# Mutations at the interface between a nanobody and RecQ-mediated genome instability protein 2

The target, RecQ-mediated genome instability protein 2 from Acanthomorphata: MNTATGERKRPPPVKVLSGQLRTAKENRGKADSGDGWSVKLGKGRSLAVSLVWMQGTVVEVQIDRNTVLLMDETGTFGVQGVNSIPKGKPCLSQGKYVMVMGVILAVSPEPVIRAVKMADLSELAALHRRMWKLEVEELQQLLA

The starting binder, a nanobody (VHH) of 112 residues: EVQLVESGGGLVQAGGSLRLSCVASGIGANLDYMAWYRQPPGNERDWVATIVNGYINYADSVKGRFTVSRDNAKNTLYLQMNSLEPEDTATYYCWDYYRNIWGQGTLVTVSS

Structure prediction before any mutation:
């Protein structure tokens, strides 16, 4: 296999919960592409992650309107750079339920990601919220 | 400058209860964006609960046993801890999200 030719390529996005990021460990050797995190999937398994797919309720739109705080079933996380998303962001206000794809910037004391893509899921928020943990677990079982 | 002071820790038997307090003082202090963390002896600091704009969430290990509340008149955040287990033994800290300020901690010891 040709790991050397793909060393700068990002793995596909991984569905995660905020609590899983809180216990993530930064890779030693630090890649300059932001792909240096190891996320525990439970049962002693871990996965290399840099691009994540998350969902949550908007609990705060910060005063600069470029950072939002989201809450999922396992905690809170920050989403930076929402005004720099190439395809644009949805209308963000407290109470909206959103999906975000982003790059991990920090995991402690609480996770922070830089937004790459966002979508408003508020229309069926109760369904999305109920299903999200199952979707995360299903994908992670396939990847482990 | 904002300061956080925790209190209410002590020794309690398994199955017992304690209520911790976190008093926020200083200009601009508020309780809208706070969290509780705990550090068991010899271990890393673990998240316990977060409150942001009235939204509250808890770590799975404490859900149903711990409750966050606040008294804005006293500028105090509370952590009510019920059905305590020996695994809850830790130094408990409150944390101000925006200022990234920690209190000094209060020790809780749960004996069997």
């Amino acid at each position: 296999m040709n790991t050397a030719t793909g060393e700068r390529k990002r793995p596909p996005p991984v569905k995660v919960l905020s609590g899983q990021l809180r216990t993530a460990k930064e890779n030693r050797g630090k890649a300059d592409s932001g792909d240096g995190w190891s996320v525990k999937l439970g049962k002693g398994r871990s996965l290399a992650v840099s691009l994540v797919w998350m969902q949550g309720t908007v609990v705060e739109v910060q005063i600069d309107r470029n950072t939002v705080l989201l809450m999922d079933e396992t905690g809170t996380f920050g989403v930076q750079g929402v005004n720099s998303i190439p395809k644009g962001k949805p209308c963000l206000s407290q109470g909206k339920y959103v999906m975000v794809m982003g790059v991990i910037l920090a995991v402690s004391p609480e996770p922070v990601i830089r937004a790459v893509k966002m979508a408003d899921l508020s229309e069926l928020a109760a369904l999305h919220r109920r299903m999200w943990k199952l979707e995360v677990e299903e994908l992670q079982q396939l990847l482990a | 400058e904002v300061q956080l002071v925790e209190s209410g820790g002590g020794l309690v038997q398994a199955g017992g209860s304690l209520r911790l307090s976190c008093v926020a003082s200083g200009i601009g202090a508020n309780l809208d964006y706070m969290a509780w963390y705990r550090q068991p002896p010899g271990n890393e600091r673990d998240w316990v609960a977060t409150i942001v704009n009235g939204y509250i969430n808890y770590a799975d290990s404490v859900k149903g046993r711990f409750t966050v509340s606040r008294d804005n008149a006293k500028n105090t955040l509370y952590l009510q801890m019920n059905s305590l287990e020996p695994e809850d033994t830790a130094t408990y800290y409150c944390w101000d999200y925006y200022r990234n300020i920690w209190g000094q901690g209060t020790l809780v010891t749960v004996s069997s």

The site lies across several strands of the target and their adjoining loops. The strands present the nonpolar side chains of Val59, Leu69 and Met71 alongside the acidic Glu60. Around them, the target's loops supply Asp72, Glu73, Thr74, Gln94, Pro109 and Glu110, and a helix supplies Arg22.

In the starting complex, the binder's second complementarity-determining region (CDR2) covers target Val59 and Met71, while CDR3 meets target Leu69, Pro109 and Glu110. Tyr33 of CDR1 hydrogen-bonds to target Glu60. In the binder's framework, Tyr37 hydrogen-bonds to the backbone of target Pro109, and Trp47 rests against target Arg22, Thr74 and Gly75.

All structures and effects on binding described here are computed predictions, not laboratory measurements. Residues are numbered sequentially along each chain rather than by an antibody scheme. Each design adds one mutation to the reference, the best design up to that point, and is compared with it.

## Tyrosines of CDR3 and CDR2 over the target's strands

If Tyr98 to Leu is engineered into the starting binder, the target is predicted to find it a far looser partner. Tyr98, in CDR3, only grazes target Glu60, Gln62 and Leu69, yet the leucine design cannot be placed reliably on the target. Such light contacts do not explain so large a loss, although the ring may help to shape the loop. Tyr98 is kept.

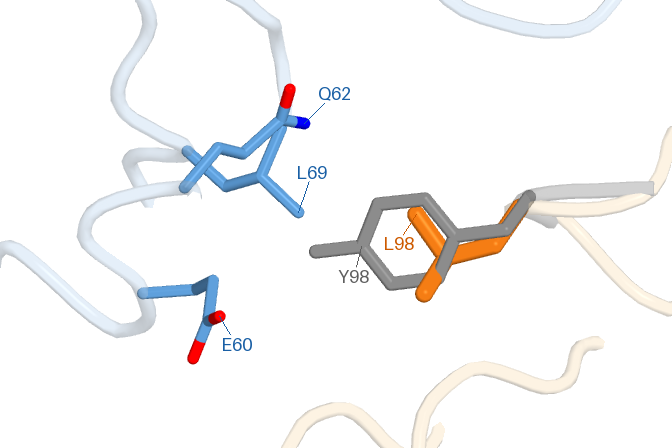
Binder Tyr98 to Leu, laid onto the reference pose, with the old side chain in gray, the new one in orange and target Glu60, Gln62 and Leu69 in blue. Throughout, dashed lines are the polar contacts of just the one model drawn; the text goes by what most predictions agree on, which may be fewer bonds.

For Tyr55 to Phe, in CDR2, the predicted outcome is essentially no change in affinity. The tyrosine lies against target Val59, Met71 and Gln94. Phenylalanine, which lacks only the hydroxyl, keeps the two nonpolar contacts and gives up Gln94, while binder Thr50 comes into contact with target Thr76. The hydroxyl therefore appears dispensable, but removing it brings no clear benefit, and the starting binder remains the reference.

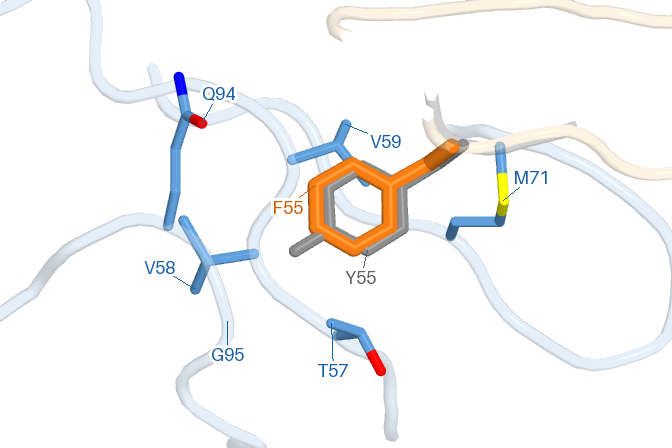
Binder Tyr55 to Phe, with target residues including Val59, Met71 and Gln94.

The computed verdict on Tyr55 to Ser is a large loss. Serine offers a hydroxyl without the ring that spans target Val59, Met71 and Gln94, and no dependable binding mode emerges. Taken with the phenylalanine design, this suggests that the ring is the useful part of binder Tyr55. The mutation is dropped.

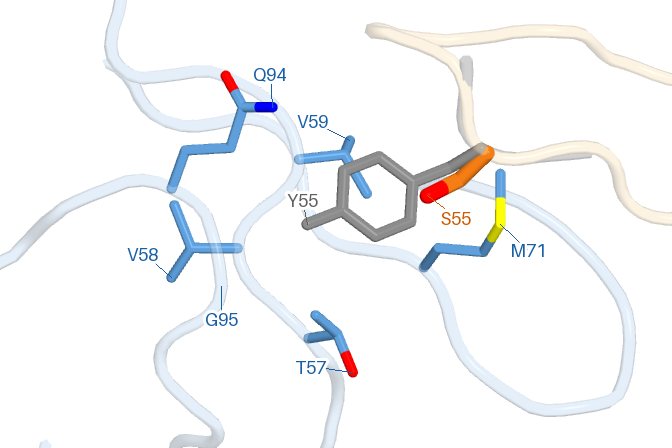
Binder Tyr55 to Ser, overlaid on the reference pose near target Val59, Met71 and Gln94.

If Tyr97 to Arg is applied to the binder's CDR3, binding is predicted to go up. The tyrosine rests on target Leu69. Arginine preserves that contact, lies against target Glu110, and forms salt bridges with both target Glu60 and Glu110. Binder Val52 also gains a contact with Leu69. Arginine probably suits this spot because its aliphatic stem can cover the leucine while its positive tip pairs with the acids. This design becomes the reference.

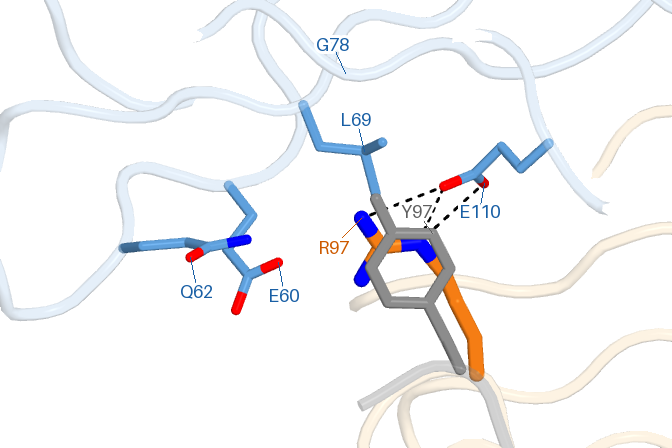
Binder Tyr97 to Arg, with target residues including Glu60, Leu69 and Glu110.

## The surface around target Val59 and Leu69

With Tyr55 to Asp built in, the binder is expected to be a much looser partner. In the reference, Tyr55 covers target Thr57 as well as Val59, Met71 and Gln94, whereas the aspartate design has no well-defined position on the target. A short, charged side chain is a poor cover for valine and methionine, and removing water from its carboxylate is likely to be costly. Tyr55 stays.

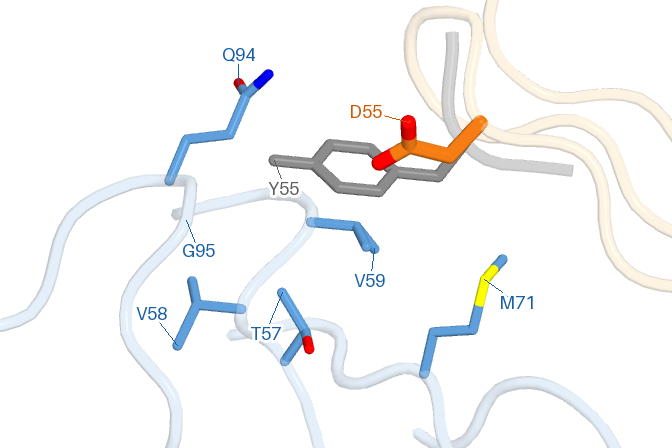
Binder Tyr55 to Asp, laid onto the reference pose beside target Thr57, Val59, Met71 and Gln94.

For Val52 to Thr, in CDR2, the predicted outcome is a large loss of affinity. Binder Val52 sits against target Val59 and Leu69, and with threonine the arrangement of the complex becomes uncertain. The two side chains are almost the same shape, differing by a hydroxyl in place of a methyl group. The likely cause is thus added polarity within a nonpolar contact, and the valine is retained.

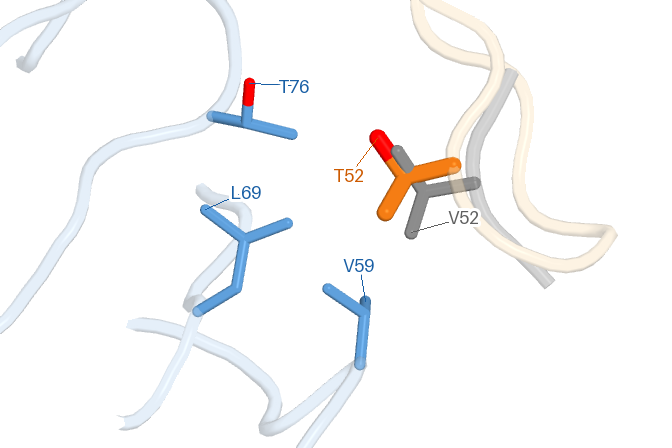
Binder Val52 to Thr, with target Val59, Leu69 and Thr76.

On Arg97 to Lys, the computed verdict is a large loss. Binder Arg97 bridges target Glu60 and Glu110 while touching Leu69. Lysine keeps the positive charge, but the design yields no trustworthy complex. Charge alone seems insufficient, perhaps because arginine's longer reach and broad guanidinium group engage two carboxylates more readily than a single amino group can. The reference keeps Arg97.

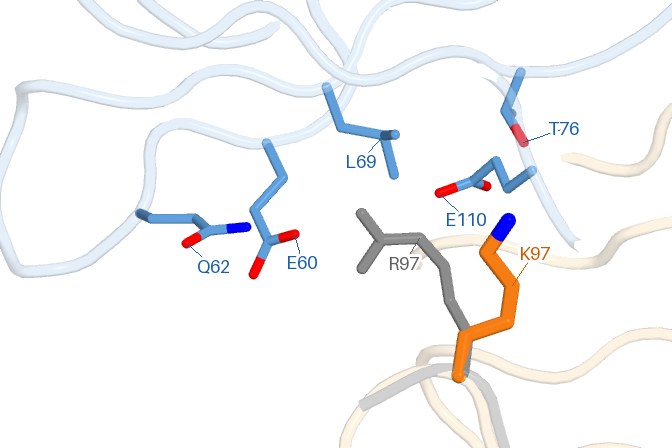
Binder Arg97 to Lys, superimposed on the reference pose near target Glu60, Leu69 and Glu110.

## The Met71 region and neighbouring target surfaces

When Asn57 to Thr is applied to CDR2, modelled binding goes up. The asparagine touches target Met71 and hydrogen-bonds to the backbone of target Asp72 and Glu73. Threonine gives up those bonds and fits against target Met71 and Gly75. Elsewhere, binder Tyr37 gains a hydrogen bond to target Arg22. Close packing may be worth more here than the backbone bonds, though the new framework contact could also contribute. The reference now carries Thr57 and Arg97.

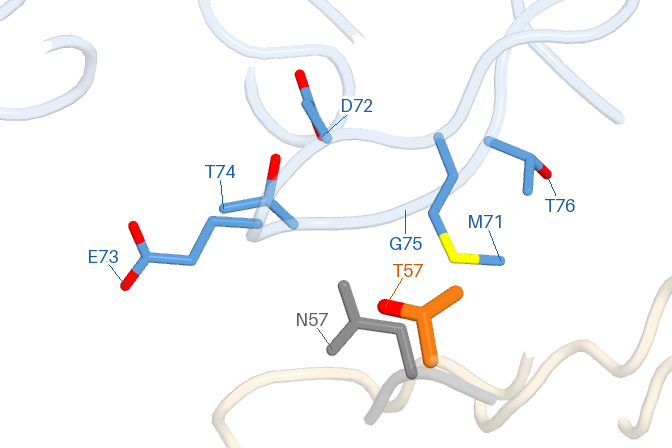
Binder Asn57 to Thr, with the target segment from Met71 to Thr76.

If Arg97 to Asn is engineered into this reference, the target is predicted to hold the binder far more loosely. The arginine's salt bridges to target Glu60 and Glu110 are unavailable to a short, neutral amide, and the design finds no reliable placement. The loss of both charge and reach is a plausible reason. The mutation is not carried forward.

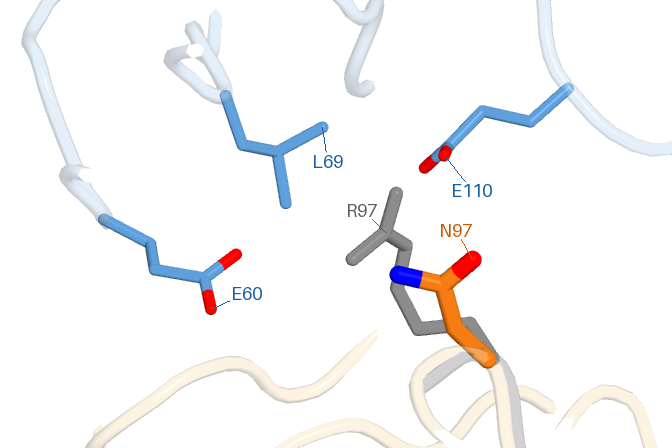
Binder Arg97 to Asn, laid onto the reference pose with target Glu60, Leu69 and Glu110.

The predicted outcome of Tyr55 to Arg is a steep drop in affinity. Binder Tyr55 contacts target Val59, Met71 and Gln94, and no convincing complex forms in the prediction with arginine. Because arginine is large, small size cannot account for every loss at this position. The phenylalanine, serine, aspartate and arginine designs together point to a preference for an uncharged aromatic ring. The reference is unchanged.

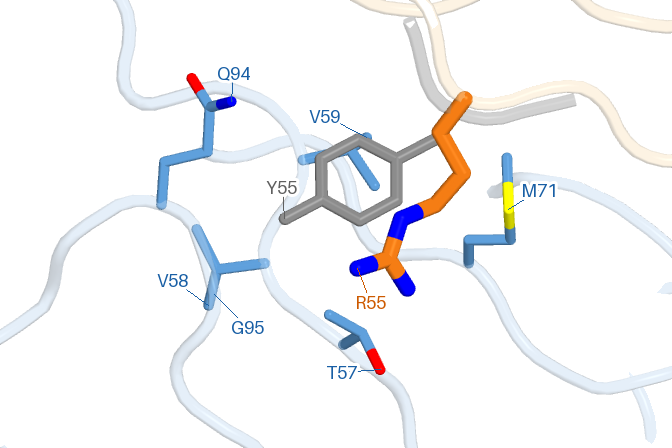
Binder Tyr55 to Arg, overlaid on the reference pose beside target Val59, Met71 and Gln94.

For Asn53 to Leu, in CDR2, the computed verdict is a large loss. Binder Asn53 hydrogen-bonds to the backbone of target Val59. Leucine is similar in size, but its side chain cannot form hydrogen bonds, and the binder's position is left unresolved. The amide probably helps to align CDR2 with the target strand, and it is retained.

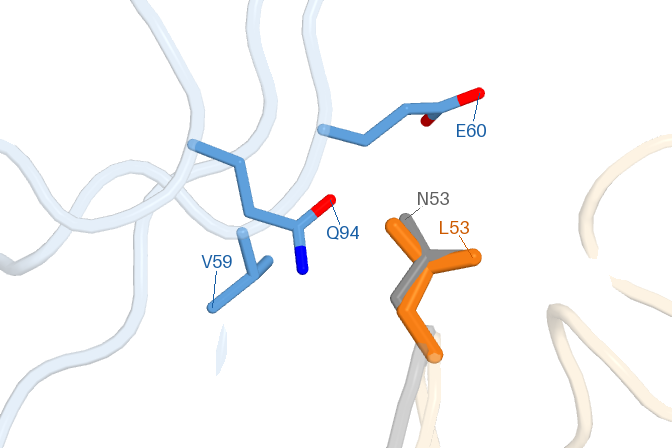
Binder Asn53 to Leu, laid onto the reference pose with target Val59, Glu60 and Gln94.

## Target Glu60 and the surrounding loops

If Tyr33 to Arg is applied to CDR1, binding is expected to go up. In the current reference, Tyr33 merely leans on target Glu60, without the hydrogen bond seen in the starting complex. Arginine turns this contact into a salt bridge, which is the most direct explanation for the gain. In addition, binder Val52 meets target Glu60, binder Tyr55 meets target Thr57, and the backbone of binder Tyr98 hydrogen-bonds to target Arg65. Arg33 joins Thr57 and Arg97 in the reference.

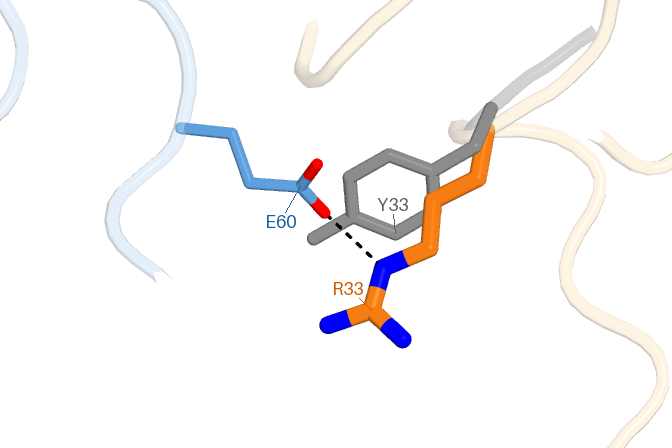
Binder Tyr33 to Arg, with target Glu60.

Engineering Trp95 to Val into CDR3 is predicted to make the binder a much looser partner. The tryptophan lies against target Pro109 and Glu110, whereas valine makes no consistent contact with the target. Binder Tyr37 also loses its hydrogen bond to target Arg22, and binder Tyr98 loses its contact with target Gln62 and its backbone bond to Arg65. Aromatic rings pack well on proline, and the spread of these losses suggests that the indole also steadies nearby parts of the interface. Trp95 is kept.

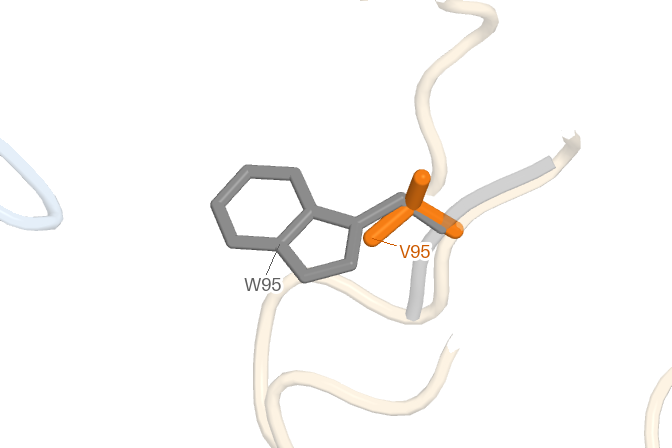
Binder Trp95 to Val, with the reference binder laid onto the new pose and no target residue near enough to be drawn.

For binder Thr57 to Gln, the predicted outcome is about the same affinity. Glutamine keeps the threonine's contacts with target Met71 and Gly75, touches Glu73 and hydrogen-bonds to the backbone of Asp72. However, binder Val52 parts from target Glu60, and the bond between binder Tyr98 and target Arg65 disappears, so the gains and losses may cancel. Both threonine and glutamine reach target Gly75, which the original asparagine does not. The reference retains threonine.

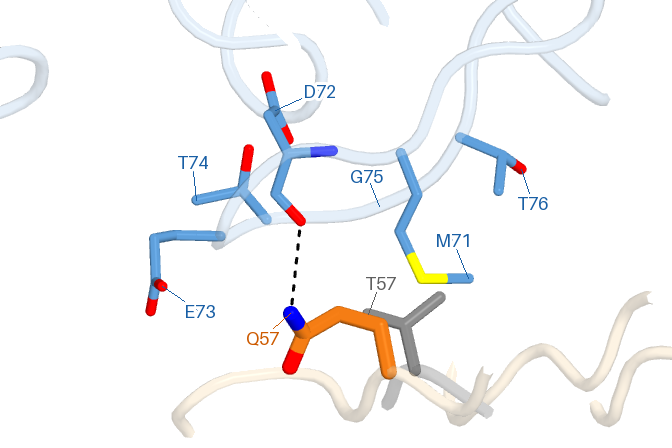
Binder Thr57 to Gln, with target residues Met71 through Thr76.

## The acidic pair of target Glu60 and Glu110

The computed verdict on Arg33 to Val is a loss. In place of the salt bridge to target Glu60, valine makes only glancing contact with Glu60 and Leu69. Binder Arg97 loses its own bridge to Glu60, binder Val52 no longer touches that residue, and a hydrogen bond from binder Asn53 to target Gln94 is lost. Arg33 thus appears to support a group of contacts around the glutamate, and it stays in the reference.

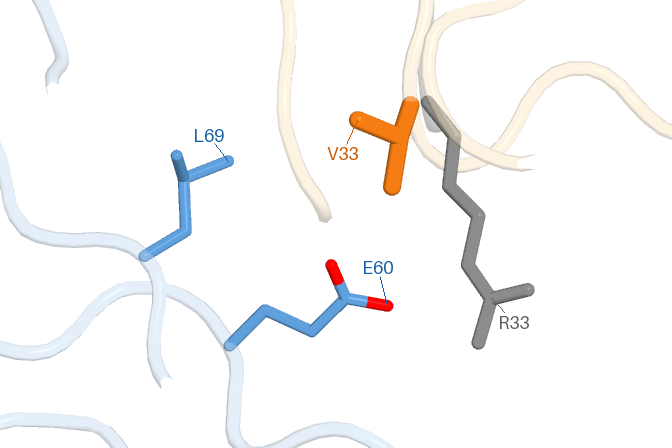
Binder Arg33 to Val, with target Glu60 and Leu69.

If Arg97 to Asn is applied to the reference that now contains Arg33, predicted binding goes down. The bridges to target Glu60 and Glu110 and the contact with Leu69 are lost, and the binder adopts a different pose. There, Asn97 hydrogen-bonds through its backbone to target Arg22, and it both touches target Thr76 and bonds to its backbone. These contacts apparently do not replace the salt bridges. The drop is less severe than for the same mutation in the Tyr33 background, possibly because Arg33 cushions it, but Arg97 is retained.

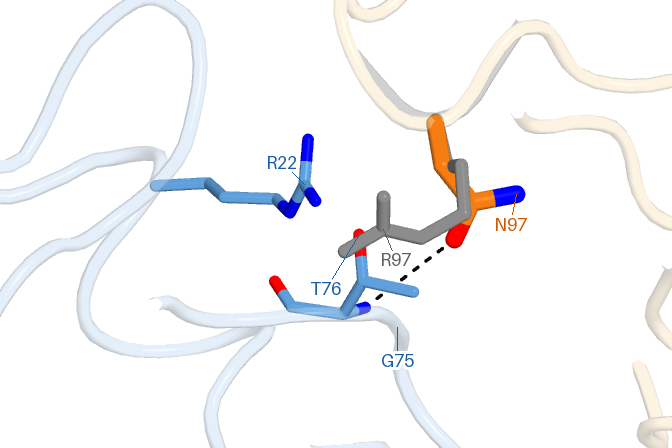
Binder Arg97 to Asn, with the reference binder laid onto the new pose near target Arg22, Gly75 and Thr76.

## The whole interface

The best design combines Tyr33 to Arg, Asn57 to Thr and Tyr97 to Arg. It is predicted to bind far better than the starting nanobody, and its interface is modelled with confidence.

Its sequence is: EVQLVESGGGLVQAGGSLRLSCVASGIGANLDRMAWYRQPPGNERDWVATIVNGYITYADSVKGRFTVSRDNAKNTLYLQMNSLEPEDTATYYCWDRYRNIWGQGTLVTVSS

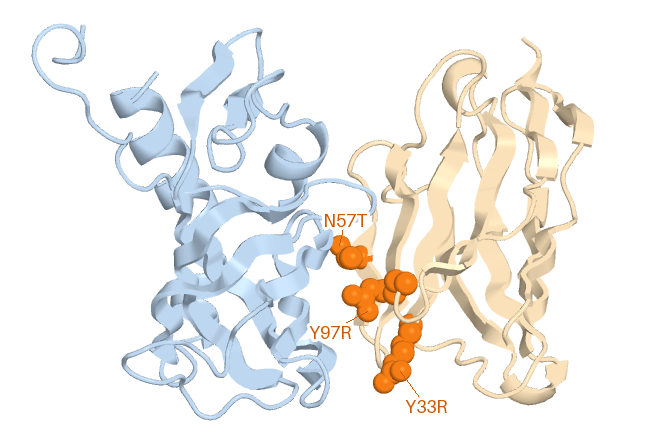
The final complex, with the target in pale blue, the binder in pale orange and the mutated binder side chains Arg33, Thr57 and Arg97 as orange spheres.

The predictions favor a binder that pairs arginines with the target's glutamates and covers the adjacent nonpolar surface. Binder Arg33 engages target Glu60, and binder Arg97 spans target Glu60 and Glu110 while resting on Leu69. In CDR2, they favor nonpolar valine at position 52, hydrogen-bonding asparagine at 53, tyrosine or phenylalanine at 55, and threonine or glutamine at 57 against target Met71 and Gly75. In CDR3, they favor keeping Trp95 against target Pro109 and Tyr98 beside target Gln62 and Arg65. The binder's framework residues Tyr37, Trp47, Lys63 and Trp102 also contact the target, but their preferences are untested.

The changes to avoid, according to the predictions, are replacing the binder's ring at 55 with a small or charged side chain, exchanging the rings at 95 and 98 for smaller aliphatic groups, adding polarity at 52, and removing the amide at 53. They also disfavor giving up either arginine, even when lysine preserves the charge at position 97.